# Reshaping a minibinder's sheet against an Enterococcus immunoglobulin-like domain

The target, from an Enterococcus immunoglobulin-like domain-containing protein: MYNGVESVVTEKEYTAIIEAKILTVDEYVPGTSTWVTGTYQGTLVEKVGLYINGEHIYSVPIDQADPPNFKYYRKGLLATDVVKVYIADKDDKELDQADVPIKQE

The 93-residue starting binder: DEKIVVYKDKDGLVAKFTAKYDPKQNAYVVFIKYKAKGKIYAAYMVGESPKNMELALSIGGRDFVFKIKGSSIIDIIKKAFKKIKEVVKKVLQ

Computed backbone of the complex, before any changes:
């Protein structure tokens, strides 16, 4: 607990909470794509991550200077992989997930 | 077990590095938040060892991936900071 000069009297601030949602997920092209990309909404969204074949993969920070885009660097996803993208808050609480469309040819 | 390192240079670039090992992915992962010209950006490094890391960042609508080779986690963090400084100068002017 801080006993310094920090102020905690900002409770009057009103911030509109935008519900977290993945809006679009770009098609991933095996052998070509190196990023999973798309767009999101939500005031609490700070991280993006993947599920690959049901395995939860670490999240990475979303670039707060480039809203509403998310990007996850991942090469080598195959047409046979089942991939989902998720968005999370600062505490790694998952807020939404969506399928990553993978080109089948 | 995470390691947190903060660098600041004379030009006002500030970067916070959070490094940890992910045993499920057998990977060192370094989360990066950096501040330049009043905005906060994100990047990360990943690799199975400090000798073979990739630094991924997106800034100004441009994507960059750099290979970073170092002798330790601290060494790759120092090299990543230098690379971020170079990219910021190129992209943000």

The site on the target combines strand residues, including Trp35, Lys71 and Tyr73, with a loop running through Tyr58, Val60, Pro61, Asp63 and Ala65. The binder meets it mainly with strands 3 to 6. All structures and binding outcomes here are predicted by computer, not measured.

Each mutant is built on and compared with the template, meaning the best design so far. Target residues are always marked as such; the rest are the binder's.

## Strand 5 and the contacts around target Tyr58

The first change is Ala56Pro, in strand 5, where alanine rests on target Trp35 and Tyr73. It appears to boost predicted binding and becomes the template. Proline keeps both partners, and its ring plausibly fits their aromatic faces better. Ala27 now reaches target Tyr58, Tyr44 reaches target Pro61, and the Ala42 backbone hydrogen-bonds to target Asp63, though Lys33 loses its salt bridge to target Glu46.

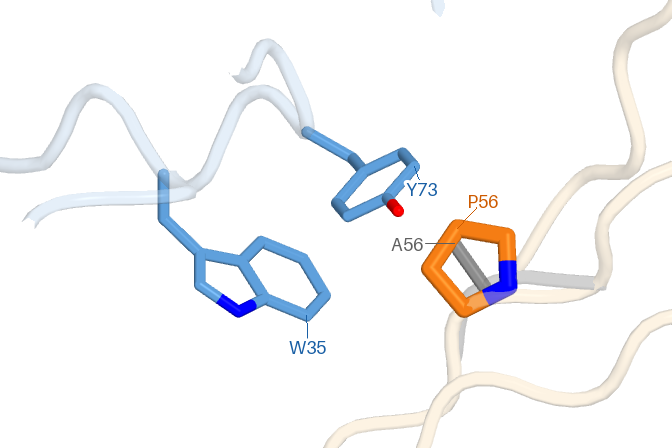
Ala56Pro beside target Trp35 and Tyr73, with the old side chain gray, the new one orange and target residues blue. Dashes in these pictures mark polar contacts in a single prediction; the description keeps to bonds found in a majority of the models.

Gln25Tyr/Ala42Thr/Pro56Phe alters that proline, the alanine on target Pro61 and Asp63, and a loop glutamine that lies on target Ile57 and Tyr58 and bonds to the target His56 backbone. With these changes, predicted binding weakens sharply. No reliable pose emerges. All three add bulk, so crowding is possible, but none can be singled out.

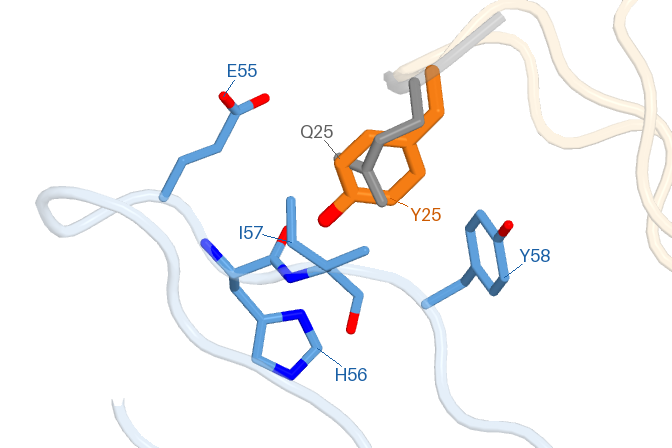
Gln25Tyr overlaid on the template's pose, with target Glu55, His56, Ile57 and Tyr58.

Val46 in strand 4 leans on target Tyr58. If Val46Glu is introduced, the predicted verdict is impairment. Glutamate hydrogen-bonds to that tyrosine and forms a salt bridge with target Arg74, but the contacts gained with Pro56 disappear. The new polar pairs apparently don't repay the disturbed fit.

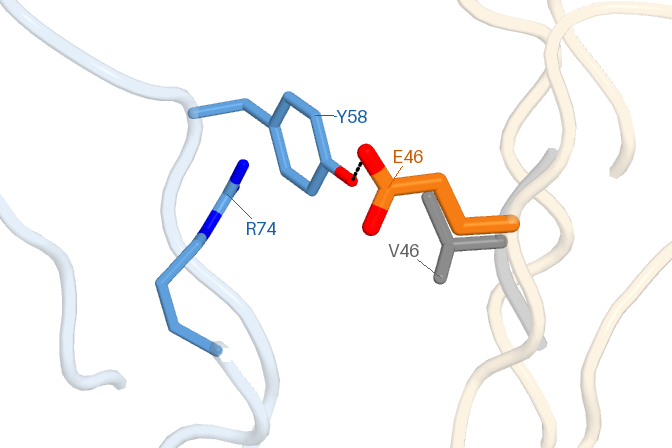
Val46Glu with target Tyr58 and Arg74.

Lys24Arg changes a loop residue that only grazes target Glu55. The model rates it detrimental to binding. Arginine settles against target His56, while Ala27 leaves target Tyr58 and the hydrogen bonds from Ala42 and Glu54 go, suggesting a shift across the interface.

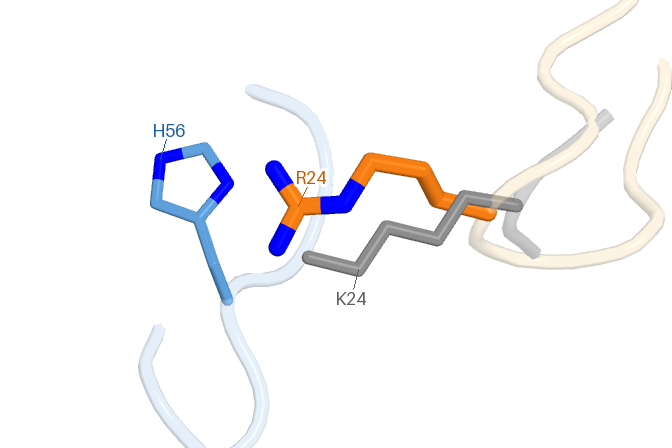
Lys24Arg with target His56.

Val29Gln/Ile40Leu/Pro56Asn replaces a valine on target Tyr58, an isoleucine skimming target Asp63 and Ala65, and the proline. This mutant appears, in the model, to bind far less tightly. Its placement is uncertain. Turning two nonpolar contacts into amides could explain that, though the changes aren't separated.

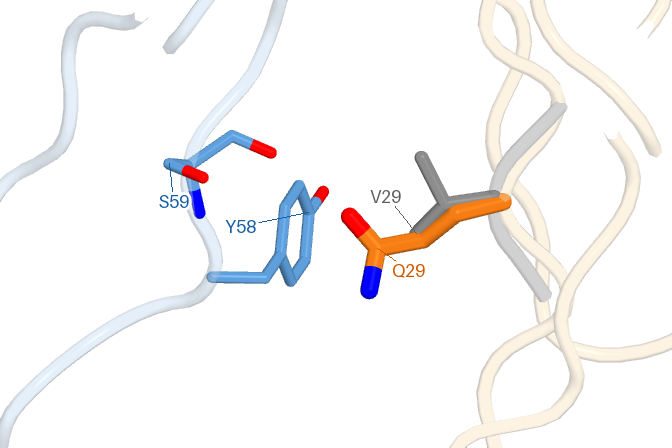
Val29Gln overlaid on the template's pose, with target Tyr58 and Ser59.

## The middle of strand 4

Tyr44Gln replaces a ring that packs against target Val60, Pro61 and Tyr73 and hydrogen-bonds to the target Tyr73 backbone. Computationally, it appears to compromise binding severely. No dependable pose is found. Glutamine can hydrogen-bond, but probably lacks the reach and broad face needed here.

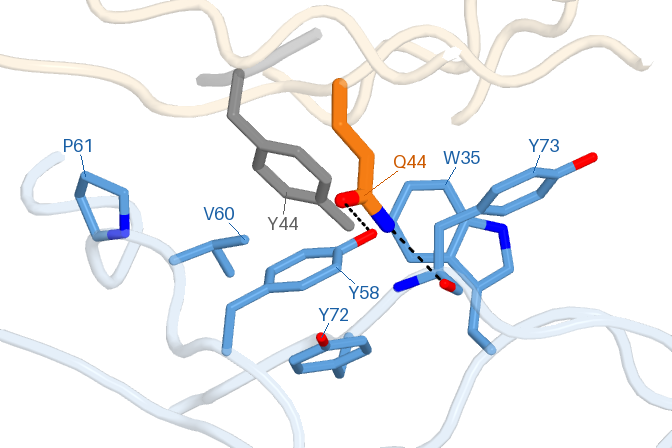
Tyr44Gln with target Trp35, Tyr58, Val60, Pro61, Tyr72 and Tyr73.

Tyr44Arg puts a long, charged side chain among the same partners. With it, predicted binding falls steeply. The pose is again unresolved, so length and hydrogen-bond donors seem insufficient in this largely nonpolar spot.

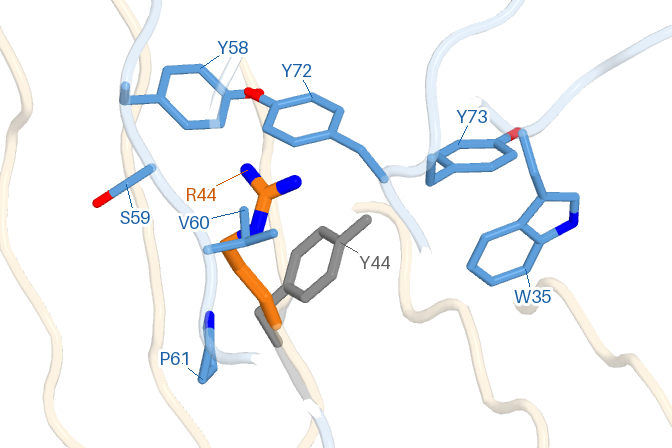
Tyr44Arg overlaid on the template's pose, with target residues including Val60, Pro61 and Tyr73.

Val46Tyr returns to the valine on target Tyr58. The computed verdict is major impairment. The mutant has no convincing placement. Taken with the glutamate result, this suggests the position suits something compact and nonpolar.

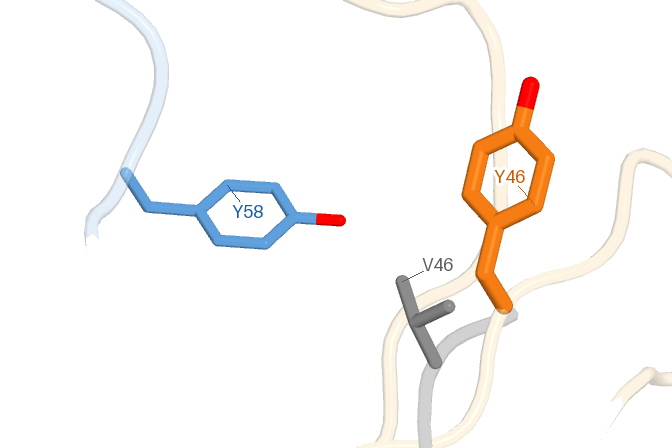
Val46Tyr with target Tyr58.

## The edges of the sheet

Ser58Ala/Asp63Thr/Val65Ile changes a serine hydrogen-bonded to target Lys71, an aspartate that pairs with that lysine and touches target Trp35, and a valine on target Tyr73. The combination is predicted to be detrimental. Threonine and isoleucine keep the aromatic contacts, but both polar links to target Lys71 vanish, a plausible cause that isn't tested alone.

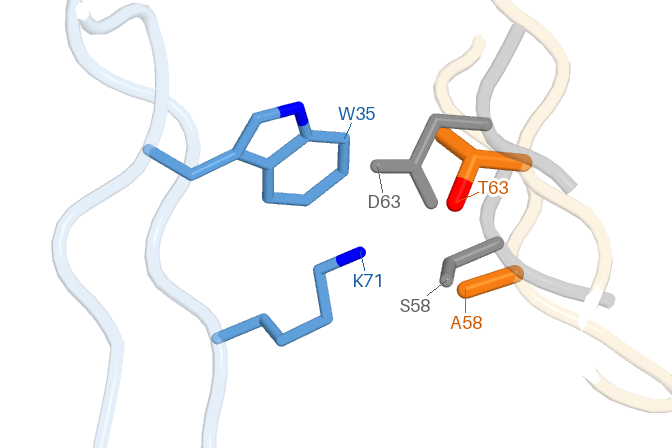
Ser58Ala and Asp63Thr with target Trp35 and Lys71.

Ala27 in strand 3 sits against target Tyr58. With Ala27Leu, the modelled binder appears to hold less tightly. Leucine only brushes target Tyr58 and Arg74, Gln25 and Tyr41 each lose a packing contact, and Ala42 loses its hydrogen bond. The extra bulk may push the surfaces apart.

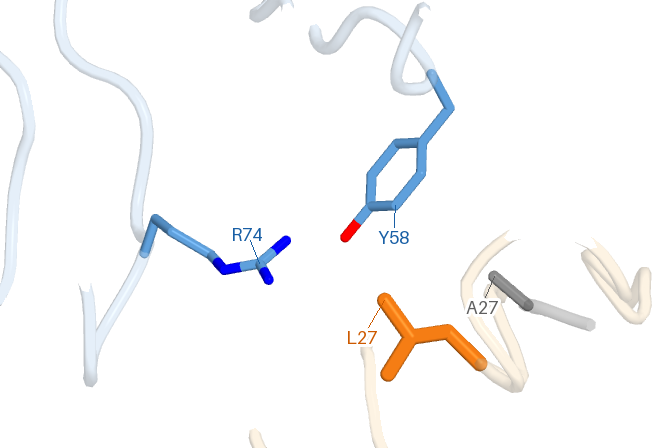
Ala27Leu with target Tyr58 and Arg74.

Ile40Asn changes the strand 4 residue skimming target Asp63 and Ala65. It appears to compromise predicted binding. Asparagine makes no lasting contact, and Ala27 and Val46 both leave target Tyr58. The local contacts don't explain this distant effect.

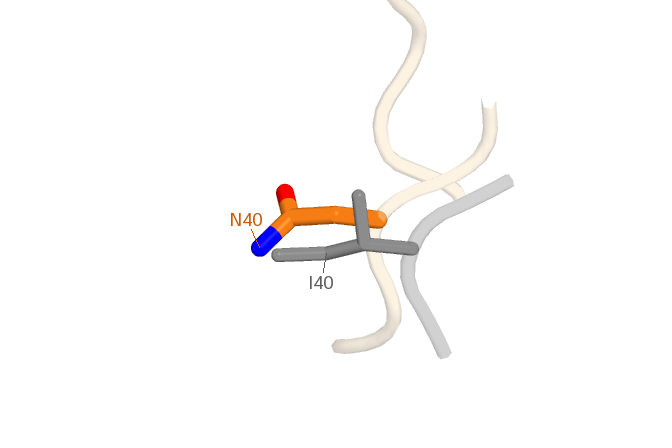
Ile40Asn, with no target residue close enough to draw.

Next door, Tyr41 lies on target Asp63 and Ala65. With Tyr41Trp, predicted binding holds about steady, and the template keeps tyrosine. Tryptophan packs only on target Ala65, so the larger ring seems to add little.

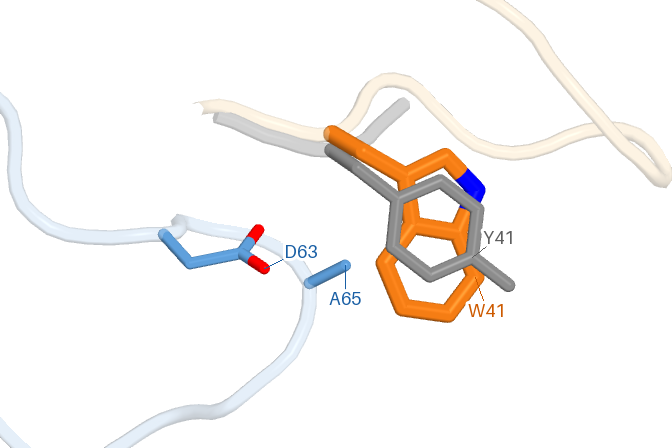
Tyr41Trp with target Asp63 and Ala65.

## Across strands 2 to 6

Phe31Ser/Ile40Glu/Leu57Met replaces a ring on target Val60 and Pro61, the marginal isoleucine, and a leucine that just reaches target Trp35. The predicted verdict is improvement, and all three enter the template. Serine still touches target Pro61, while glutamate and methionine stay peripheral. Asp22 gains contact with target Tyr58, the salt bridge from Lys33 to target Glu46 returns, and Lys67 no longer crowds the like charge of target Lys75. Better overall seating may be the reason, but this mutant alone can't assign credit.

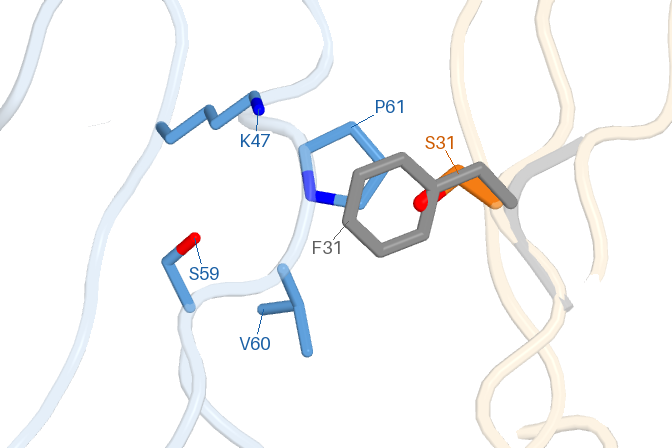
Phe31Ser with target Lys47, Ser59, Val60 and Pro61.

Val29Ser changes only the strand 3 valine on target Tyr58. It is expected to be highly detrimental to binding. No trustworthy pose remains. As the earlier glutamine mutant hinted, nonpolar packing seems important here, and valine may also stabilize the strand.

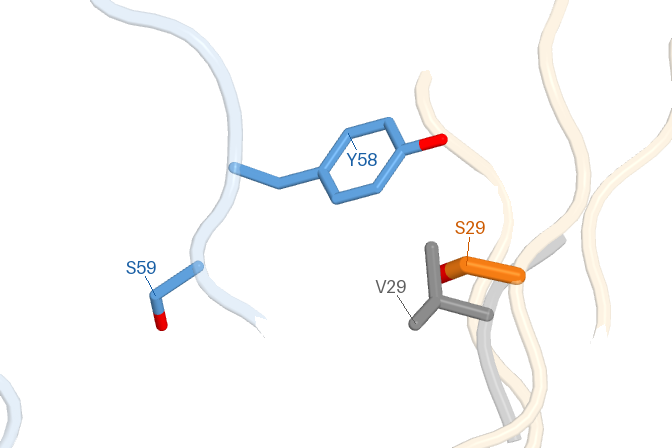
Val29Ser with target Tyr58 and Ser59.

Glu54Tyr/Met57Gly/Asp63Val replaces a glutamate hydrogen-bonded to target Tyr73, the methionine near target Trp35, and the aspartate bonded to target Trp35 and Lys71. The mutant appears to bind much less tightly in the prediction. It can't be placed reliably. Losing two acidic partners or loosening strand 5 with glycine could each contribute.

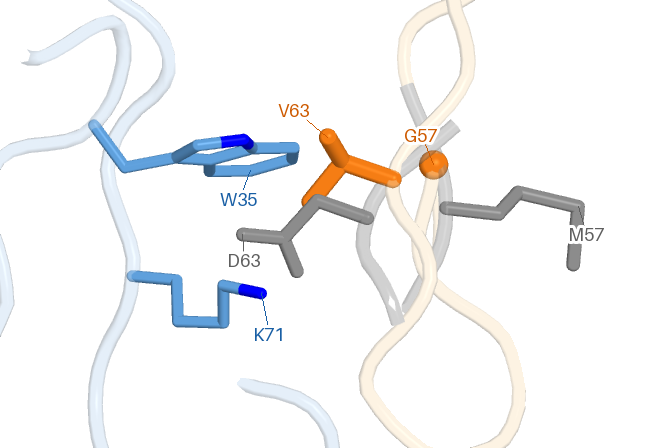
Asp63Val and Met57Gly with target Trp35 and Lys71.

Met57Leu restores the original residue at the fringe of target Trp35. By the model, it appears to compromise binding, so methionine stays. Leucine touches just as lightly. Asp22 leaves target Tyr58, although Gln25 regains its bond to the target His56 backbone and Lys20 moves away from the like-charged target Lys47. Methionine thus seems to help this template, for reasons its direct contacts don't reveal.

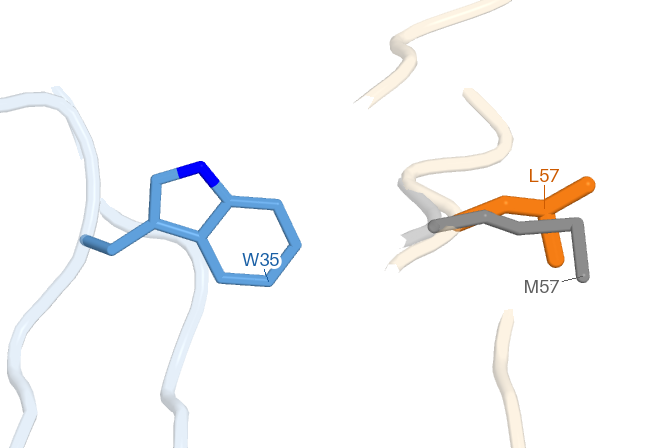
Met57Leu with target Trp35.

Asp22 in strand 2 packs against target Tyr58. With Asp22Asn, predicted binding improves, and this becomes the template. Asparagine keeps the contact, Gln25 bonds to the target His56 backbone, and Lys20 no longer sits close to target Lys47. A neutral amide may be easier to accommodate against the ring than a charge.

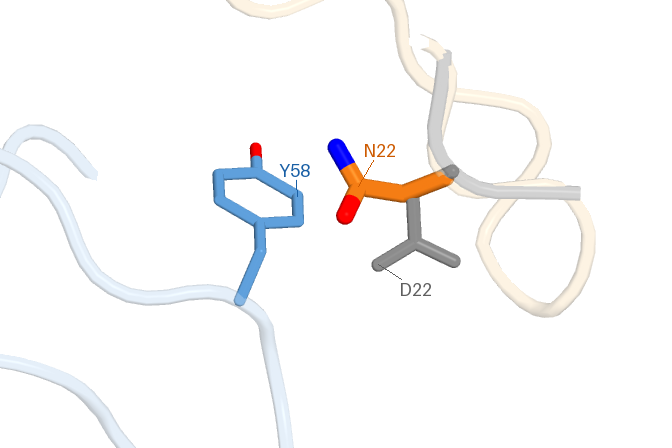
Asp22Asn with target Tyr58.

Tyr44Leu puts an aliphatic side chain where tyrosine meets target Val60, Pro61 and Tyr73. The predicted verdict is severe impairment. No credible pose results. With glutamine and arginine faring similarly, the position probably needs tyrosine's ring, its hydroxyl or both.

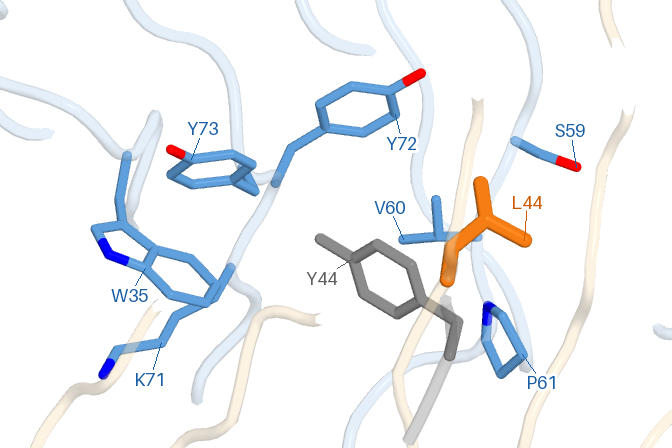
Tyr44Leu with target residues including Trp35, Val60, Pro61 and Tyr73.

## The whole interface

The best design carries Asp22Asn/Phe31Ser/Ile40Glu/Ala56Pro/Leu57Met. Its interface is modelled with confidence, and its predicted binding is far better than the starting binder's.

Its sequence: DEKIVVYKDKDGLVAKFTAKYNPKQNAYVVSIKYKAKGKEYAAYMVGESPKNMELPMSIGGRDFVFKIKGSSIIDIIKKAFKKIKEVVKKVLQ

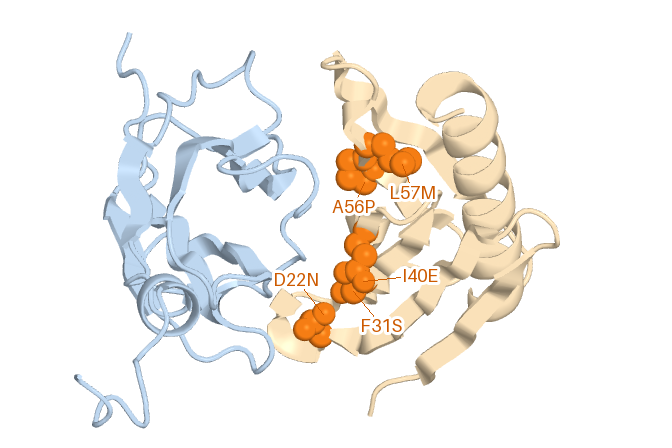
The final complex, with the target pale blue, the binder pale orange and side chains that differ from the start as orange spheres.

The predictions favor Tyr44 at the center, spanning target Val60, Pro61 and Tyr73, with Pro56 against target Trp35 and Tyr73. Around target Tyr58 they favor small nonpolar side chains (Ala27, Val29 and Val46) and a neutral Asn22. At the margins, they prefer Met57 to leucine and Lys24 to arginine, and accept either tyrosine or tryptophan at 41.

The favored design also keeps polar partners: Gln25 for the target His56 backbone, Lys33 for target Glu46, Glu54 for target Tyr73 and Asp63 for target Lys71. None of these was changed alone, so their individual importance is less certain.

On these predictions, avoid non-aromatic replacements at 44, extra bulk at 27 or 46, polar residues at 29 or 46, and new contacts that come at the expense of the existing fit.